The target is the Glycan binding protein Y3-like domain-containing protein of Coprinopsis marcescibilis.

Target sequence: MFKGTLTAVLTIAVLVANVSAQDWDVGCIDTGVSANCFDFIDSFCGSIGGITVRPLDNVARCFNLDSKVKCDFTAWFDTPGNSTKSAEPSVESCKQLLGIASKLCPMGGFGHITGERGFQYLVDPNLGSCGSDEANGNPS

Starting minibinder: MKISDLSEEKRKELLEEMLLILERLFMYAKKSSDISDEELEKVKEDLIEAFKNGSFERIYEIINEFFERVPQTRDVRIYIYAFKFLLGQYENQ

In silico complex, binder last:
Amino acid sequence: MFKGTLTAVLTIAVLVANVSAQDWDVGCIDTGVSANCFDFIDSFCGSIGGITVRPLDNVARCFNLDSKVKCDFTAWFDTPGNSTKSAEPSVESCKQLLGIASKLCPMGGFGHITGERGFQYLVDPNLGSCGSDEANGNPS
Amino acid sequence: MKISDLSEEKRKELLEEMLLILERLFMYAKKSSDISDEELEKVKEDLIEAFKNGSFERIYEIINEFFERVPQTRDVRIYIYAFKFLLGQYENQ
């Protein structure tokens, strides 16, 4: 598991004073294949914006990288205990975390932005093609 | 690090969260295979035993063996990874 801090820097005239930091945690997947799923992150994260997810449920998408490899993406609502409140994933946190995971983890990774309890994000390259049995939605 | 190095409060928290993820994992494994409730109960008992014995390594061995025995559908993979990530958060404290 890798930990780190994200720092946001504003570039407008007022931002002389504004730097923010967010911690993150990512664990790398140790099975599957190595592949670069980075180019699908914006499509995945955009496609789940506005979706309400129940506690411990997930929303997932699949993208075909080429004729042999697919990229599975998931947003999982990891809420402590038996919470009954549903939530929407943050598109911004989705993009930030999956960018980190894709960079650090050649076989994919799973993690979250710390301090934003709830959603964990997964990128998982695997052999095969996106199919009906493995997809909740298949933008490609 | 060992599970016994965690405070009693942290161990209870980890076990509770572990069992919640496991319930979801088993639900999806049953949907995609003919694995029996008896087999699933045995896996759960082995995991609880490994937890009480304080071994993260043994817990990983049990869950990896389980993963190899069932169809590795997307939902099964999600909850296997969620389970391992949970353990890693406590193991690396």

All structures and binding outcomes here are computed predictions, not laboratory measurements.

In the first trial, what do the binder replacements E17V, R74H, R77M and F85R do to binding? They greatly impair predicted binding, leaving no reliable placement on the target. In the parent sequence, the best design so far, R77 on helix 4 forms salt bridges with target D72 and D124, while F85 lies against a patch including target V26, F110 and H112. Removing the charge at 77 and adding one at 85 may both hurt, though the four replacements cannot be separated.

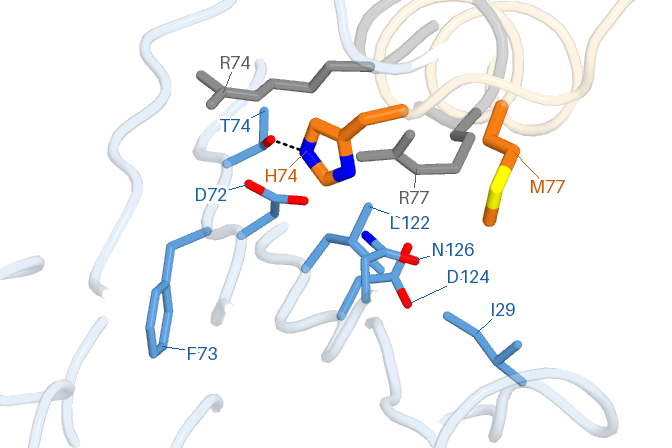
R74H and R77M near target D72, T74 and D124, with old side chains gray, new ones orange and target residues blue. The close-ups each come from a single predicted structure, whose polar contacts are dashed; the text counts only contacts that most of the models share.

Is it true that a binder with I21V, R74V, K84M and F85M binds about as well as the parent sequence? No, it is predicted to bind far worse, with no dependable binding position. Valine shortens I21, which rests on target W76, and R74, which reaches target A60 and E134. Methionine keeps position 85 hydrophobic but may cover its patch less well than a flat ring.

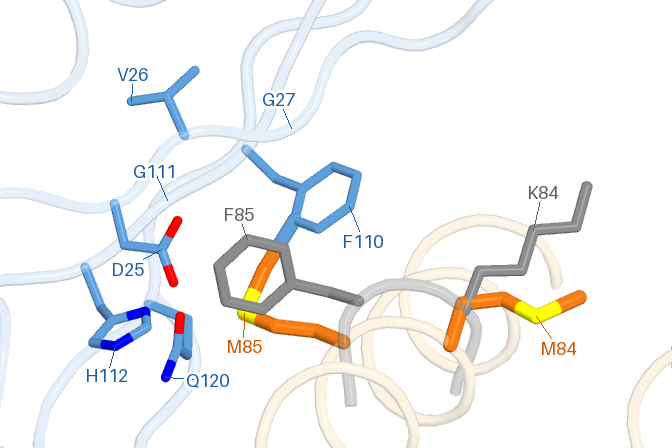
F85M and K84M with target V26, F110 and H112.

What happens when the binder carries R24E and R74Y? Predicted binding deteriorates sharply, and the complex becomes uncertain. R24, on helix 1, normally hydrogen-bonds to the backbone of target P55 and pairs with target D57. Glutamate would probably repel that aspartate, although losing R74 may also contribute.

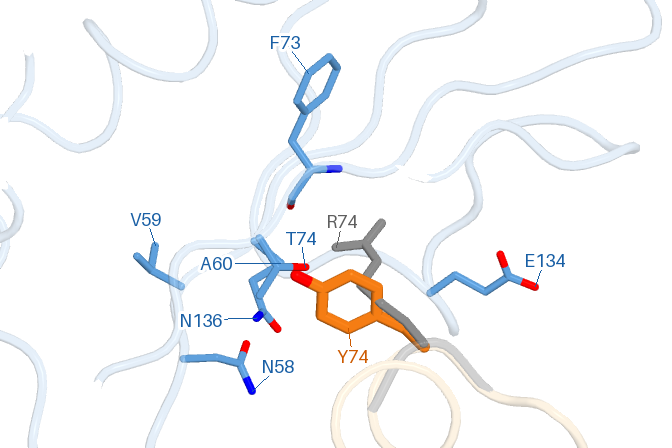
R74Y near target N58, A60 and E134, overlaid on the parent's pose.

How do A82K and F85K in the binder affect binding? They severely weaken it in the prediction, which finds no convincing arrangement. A82 sits against target W76 and F110, and F85 shares the contact with F110. The lysines would bring charges onto this aromatic surface, plausibly at the cost of shedding water without finding a partner.

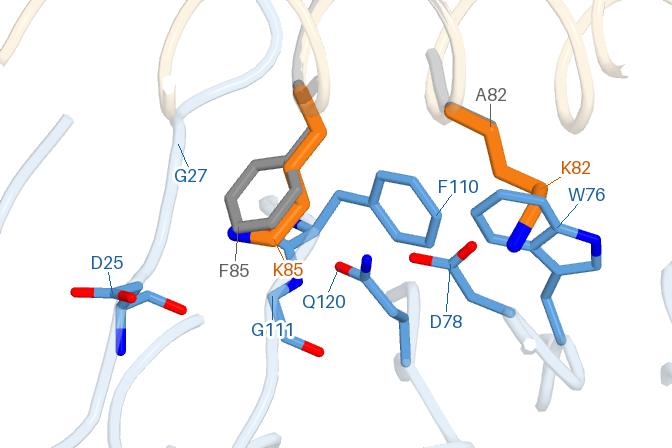
A82K and F85K near target W76 and F110, overlaid on the parent's pose.

Does the binder with R24K and Y81R match the parent sequence? No, its predicted binding is worse. K24 keeps the salt bridge to target D57 but loses the hydrogen bond to P55. On helix 4, R81 gains a salt bridge to target D124 but gives up the tyrosine's contact with F110, and binder R74 leaves target E134. The new charge pair apparently does not repay the losses.

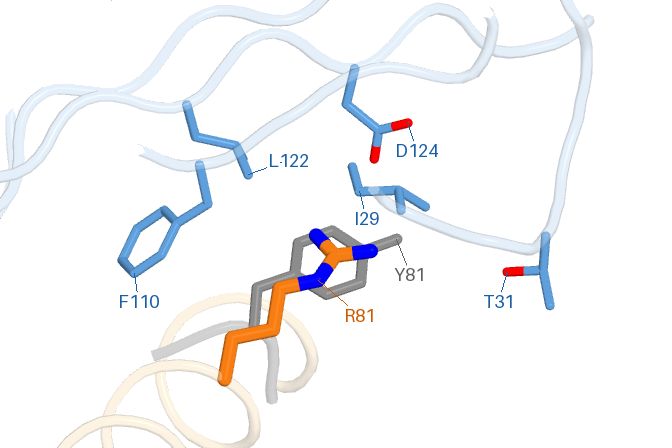
Y81R with target I29, F110, L122 and D124.

What becomes of binding with the binder replacements E17H and A82M? It is predicted to stay about level, so neither is kept. Where E17 on helix 1 only grazes target P80, histidine rests against it and hydrogen-bonds to target D78. M82 keeps target W76 but loses F110, and binder R74 again leaves E134. Gains and losses may cancel.

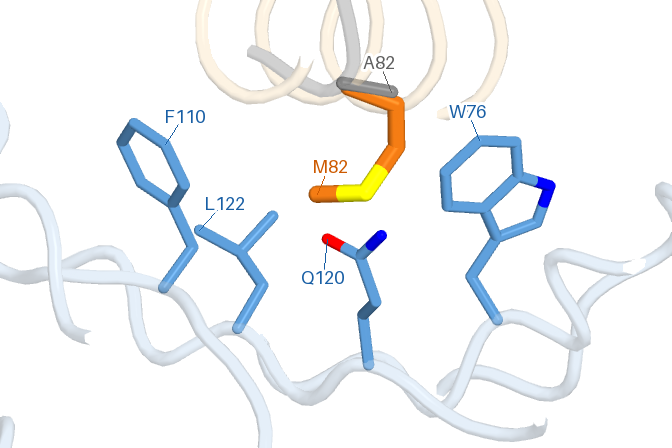
A82M with target W76 and F110.

What do F85A and N92A do to the binder's hold on the target? They impair it in the prediction. Of the broad patch under F85, alanine reaches only target F110. The binder shifts, and its Y79 comes away from target W76. Since N92 merely brushes target M1, the missing ring is the likelier cause.

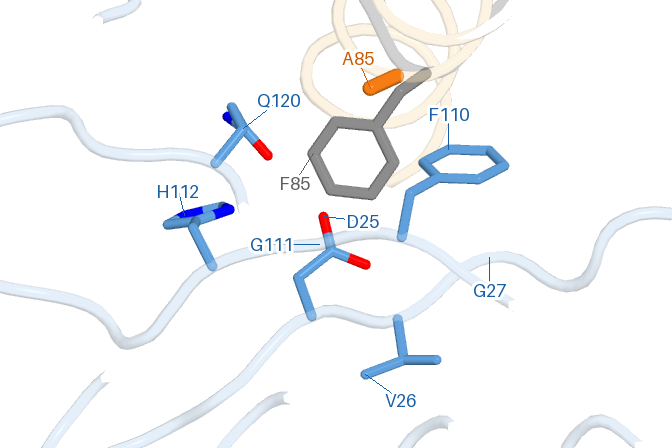
F85A with target V26, F110, H112 and Q120.

True or false: the binder with R77D and F85W binds about as well as the parent sequence? False; predicted binding is far worse, with no trustworthy placement. Aspartate at 77 would face target D72 and D124, probably turning attraction into repulsion. Tryptophan may also be too bulky at 85, but this trial cannot tell.

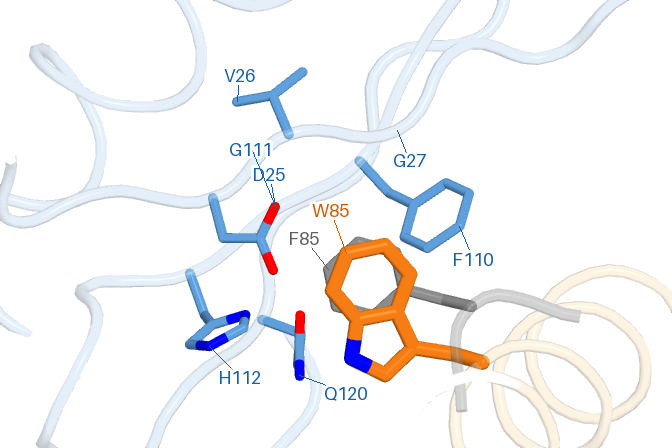
F85W with target G27, F110 and H112.

What happens to binding when the binder's helix 4 carries I78V and F83L? Predicted binding improves greatly, and this variant becomes the parent sequence. V78 touches target T74 just as isoleucine does, and position 83 has no lasting target contact either way. Meanwhile binder R74 trades target E134 for hydrogen bonds to N58 and T74. The smaller side chains may let the helix settle differently, but neither can be credited alone.

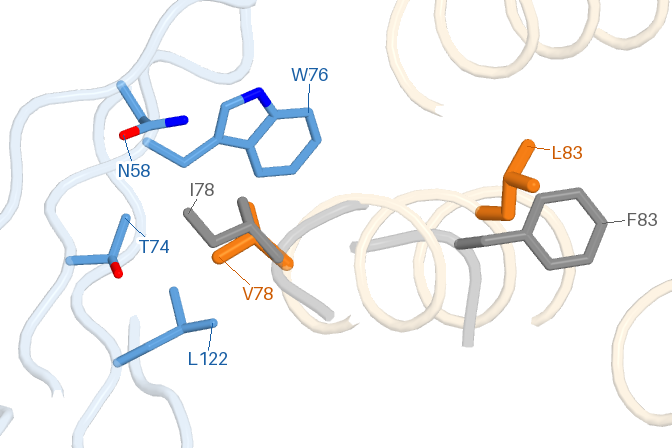
I78V and F83L with target N58, T74 and W76.

What effect do R24Q, R74E, Y81Q and F85Y have on the binder? They greatly impair predicted binding, and no clear complex emerges. Glutamine at 24 cannot form the salt bridge to target D57, while glutamate at 74 would bring a negative charge beside target D72 and could not donate the arginine's hydrogen bonds. These are plausible causes, entangled with the changes to both rings.

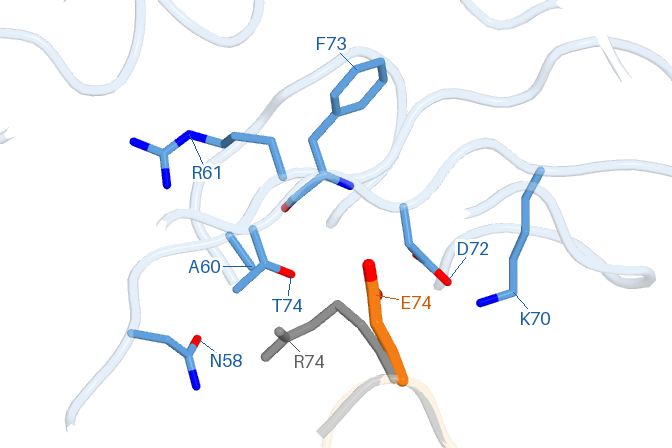
R74E near target N58, D72 and T74, overlaid on the parent's pose.

Are the E23D, D75N binder and the parent sequence about equal? No, the variant is predicted to bind better, and both replacements are carried forward. Position 23 on helix 1 stays clear of the target. N75 on helix 4 preserves the aspartate's hydrogen bond to target N58, and binder Y81 gains one to target D30. Dropping a negative charge may suit this acid-rich face, though the contacts do not prove it.

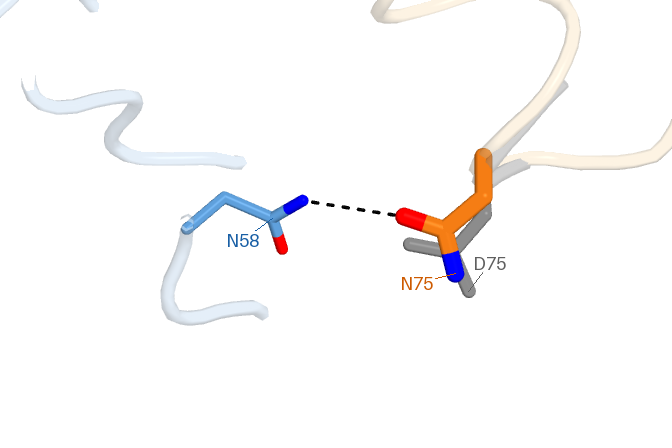
D75N with target N58.

What happens with R24K and Y81F in the binder? Predicted binding stays about level, and the parent sequence is retained. K24 loses backbone hydrogen bonds to target P55 and L56 but still pairs with D57. F81 loses hydrogen bonds to target D30 and T31 while adding contact with L122, and binder R77 gains a hydrogen bond to target N126. The charge at 24 seems to matter more than the hydroxyl at 81.

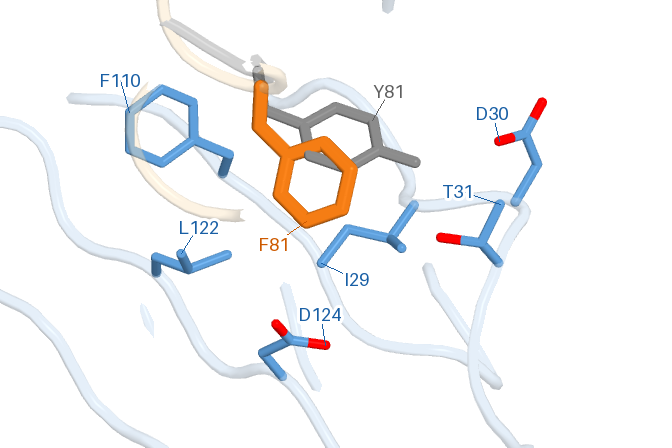
Y81F with target I29, D30, T31 and L122.

How do the binder replacements E17D, L20F, F67M and R77K change binding? They greatly weaken it in the prediction. D17 and F20 keep most earlier contacts, but M67 on helix 3 loses target T31. K77 still pairs with target D124 yet lacks the arginine's hydrogen bonds to T31. The binder shifts, and its R74 and N75 both lose their bonds to target N58. Charge alone may therefore be insufficient at 77.

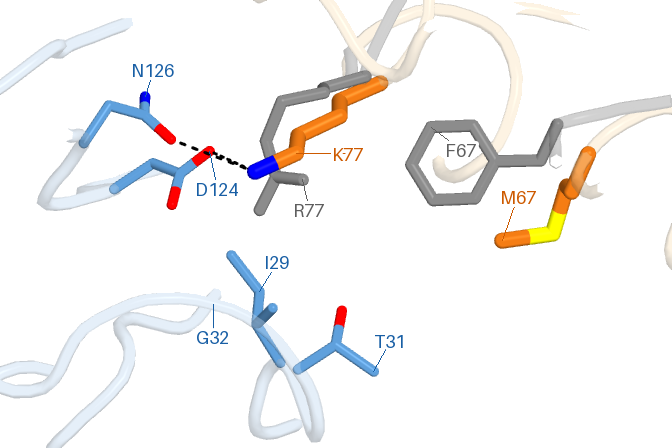
R77K and F67M with target T31, D124 and N126.

Does a binder with E17R, I59L, F67Q and Y81A bind about as well as the parent sequence? No, it is predicted to bind better and becomes the new parent. Position 17 exchanges a salt bridge with target R117 for one with target D78, giving up contacts with P80 and G81. L59 on helix 3 stays off the interface, Q67 only skims target T31, and A81 keeps F110 but loses I29, D30 and T31. With so much contact lost, the gain is not readily explained, though the new charge pair may help.

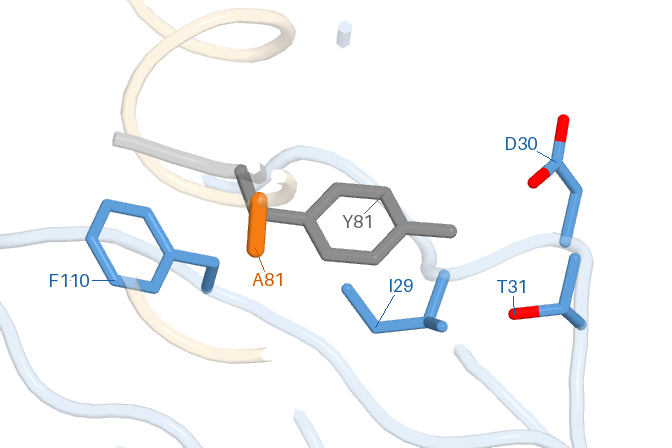
Y81A with target I29, D30, T31 and F110.

What happens when the binder carries L20Y, R77E, Y79Q and K84G? Predicted binding deteriorates severely, with no credible placement. In the parent sequence, Y79 rests on target W76 and hydrogen-bonds to L56 and N58, while R77 and K84 pair with target D124 and D30. The replacements remove that ring and both positive charges, and glycine may loosen helix 4, so several causes are possible.

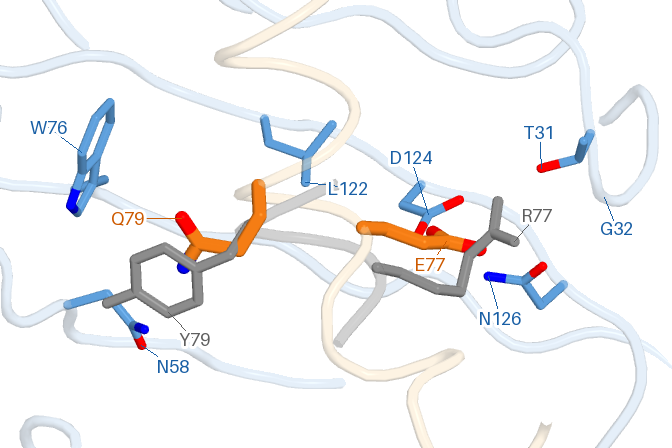
R77E and Y79Q near target N58, W76 and D124, overlaid on the parent's pose.

What do Y28Q and Q89I in the binder do to binding? They leave predicted binding about unchanged and are not kept. Position 28 on helix 1 makes no stable target contact in either form. On helix 4, I89 lies against target M1 and D25, which glutamine only grazes, but this extra contact apparently adds little.

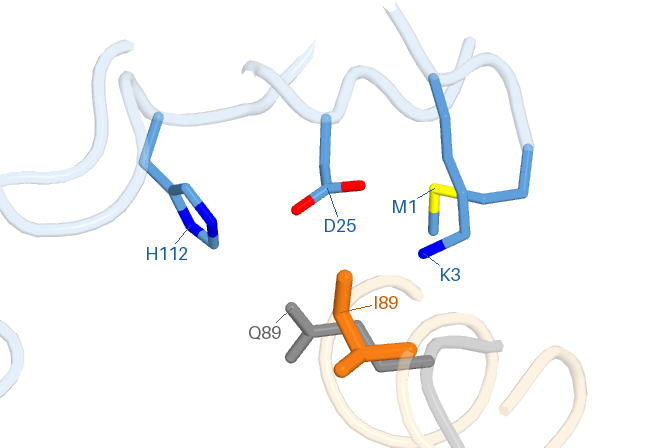
Q89I with target M1, D25 and H112.

The best design overall comes from trial 14 and carries E17R, E23D, I59L, F67Q, D75N, I78V, Y81A and F83L. It is predicted to bind far better than the start, with a confidently modelled interface.

Final sequence: MKISDLSEEKRKELLERMLLILDRLFMYAKKSSDISDEELEKVKEDLIEAFKNGSFERLYEIINEFQERVPQTRNVRVYIAALKFLLGQYENQ

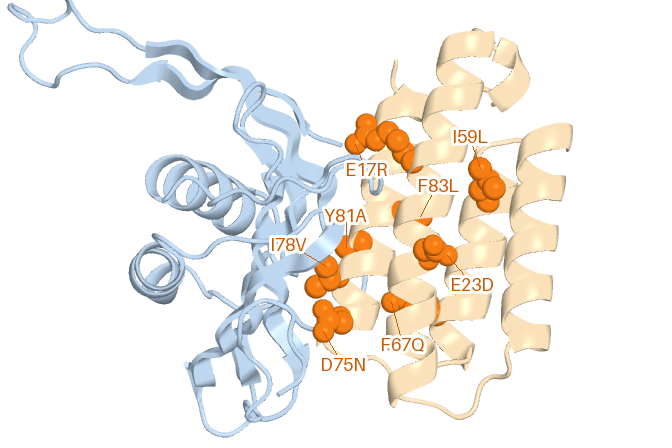
The final complex, with the target pale blue, the binder pale orange and side chains that differ from the start as orange spheres.

The predictions favor a binder whose helices 1 and 4 present a hydrophobic center bordered by positive charges. Binder I21, Y79 and A82 cover target W76, L20 rests on L56, and F85 spreads over the patch around F110 and H112. Every variant that replaces F85 fares worse, though each has other changes too. Small nonpolar residues serve at 78 and 81, and neutral asparagine at 75 supplies a hydrogen bond to target N58.

Around that center, binder R17, R24, R77 and K84 pair with target D78, D57, D124 and D30, respectively. Lysine appears tolerable at 24, whereas no variant lacking arginine at 74 or 77 holds up. Because the replacements come in groups, these preferences remain inferences, but the predictions argue against acidic residues at 24, 74 and 77, charges at 82 and 85, and removing the ring at 79 or 85.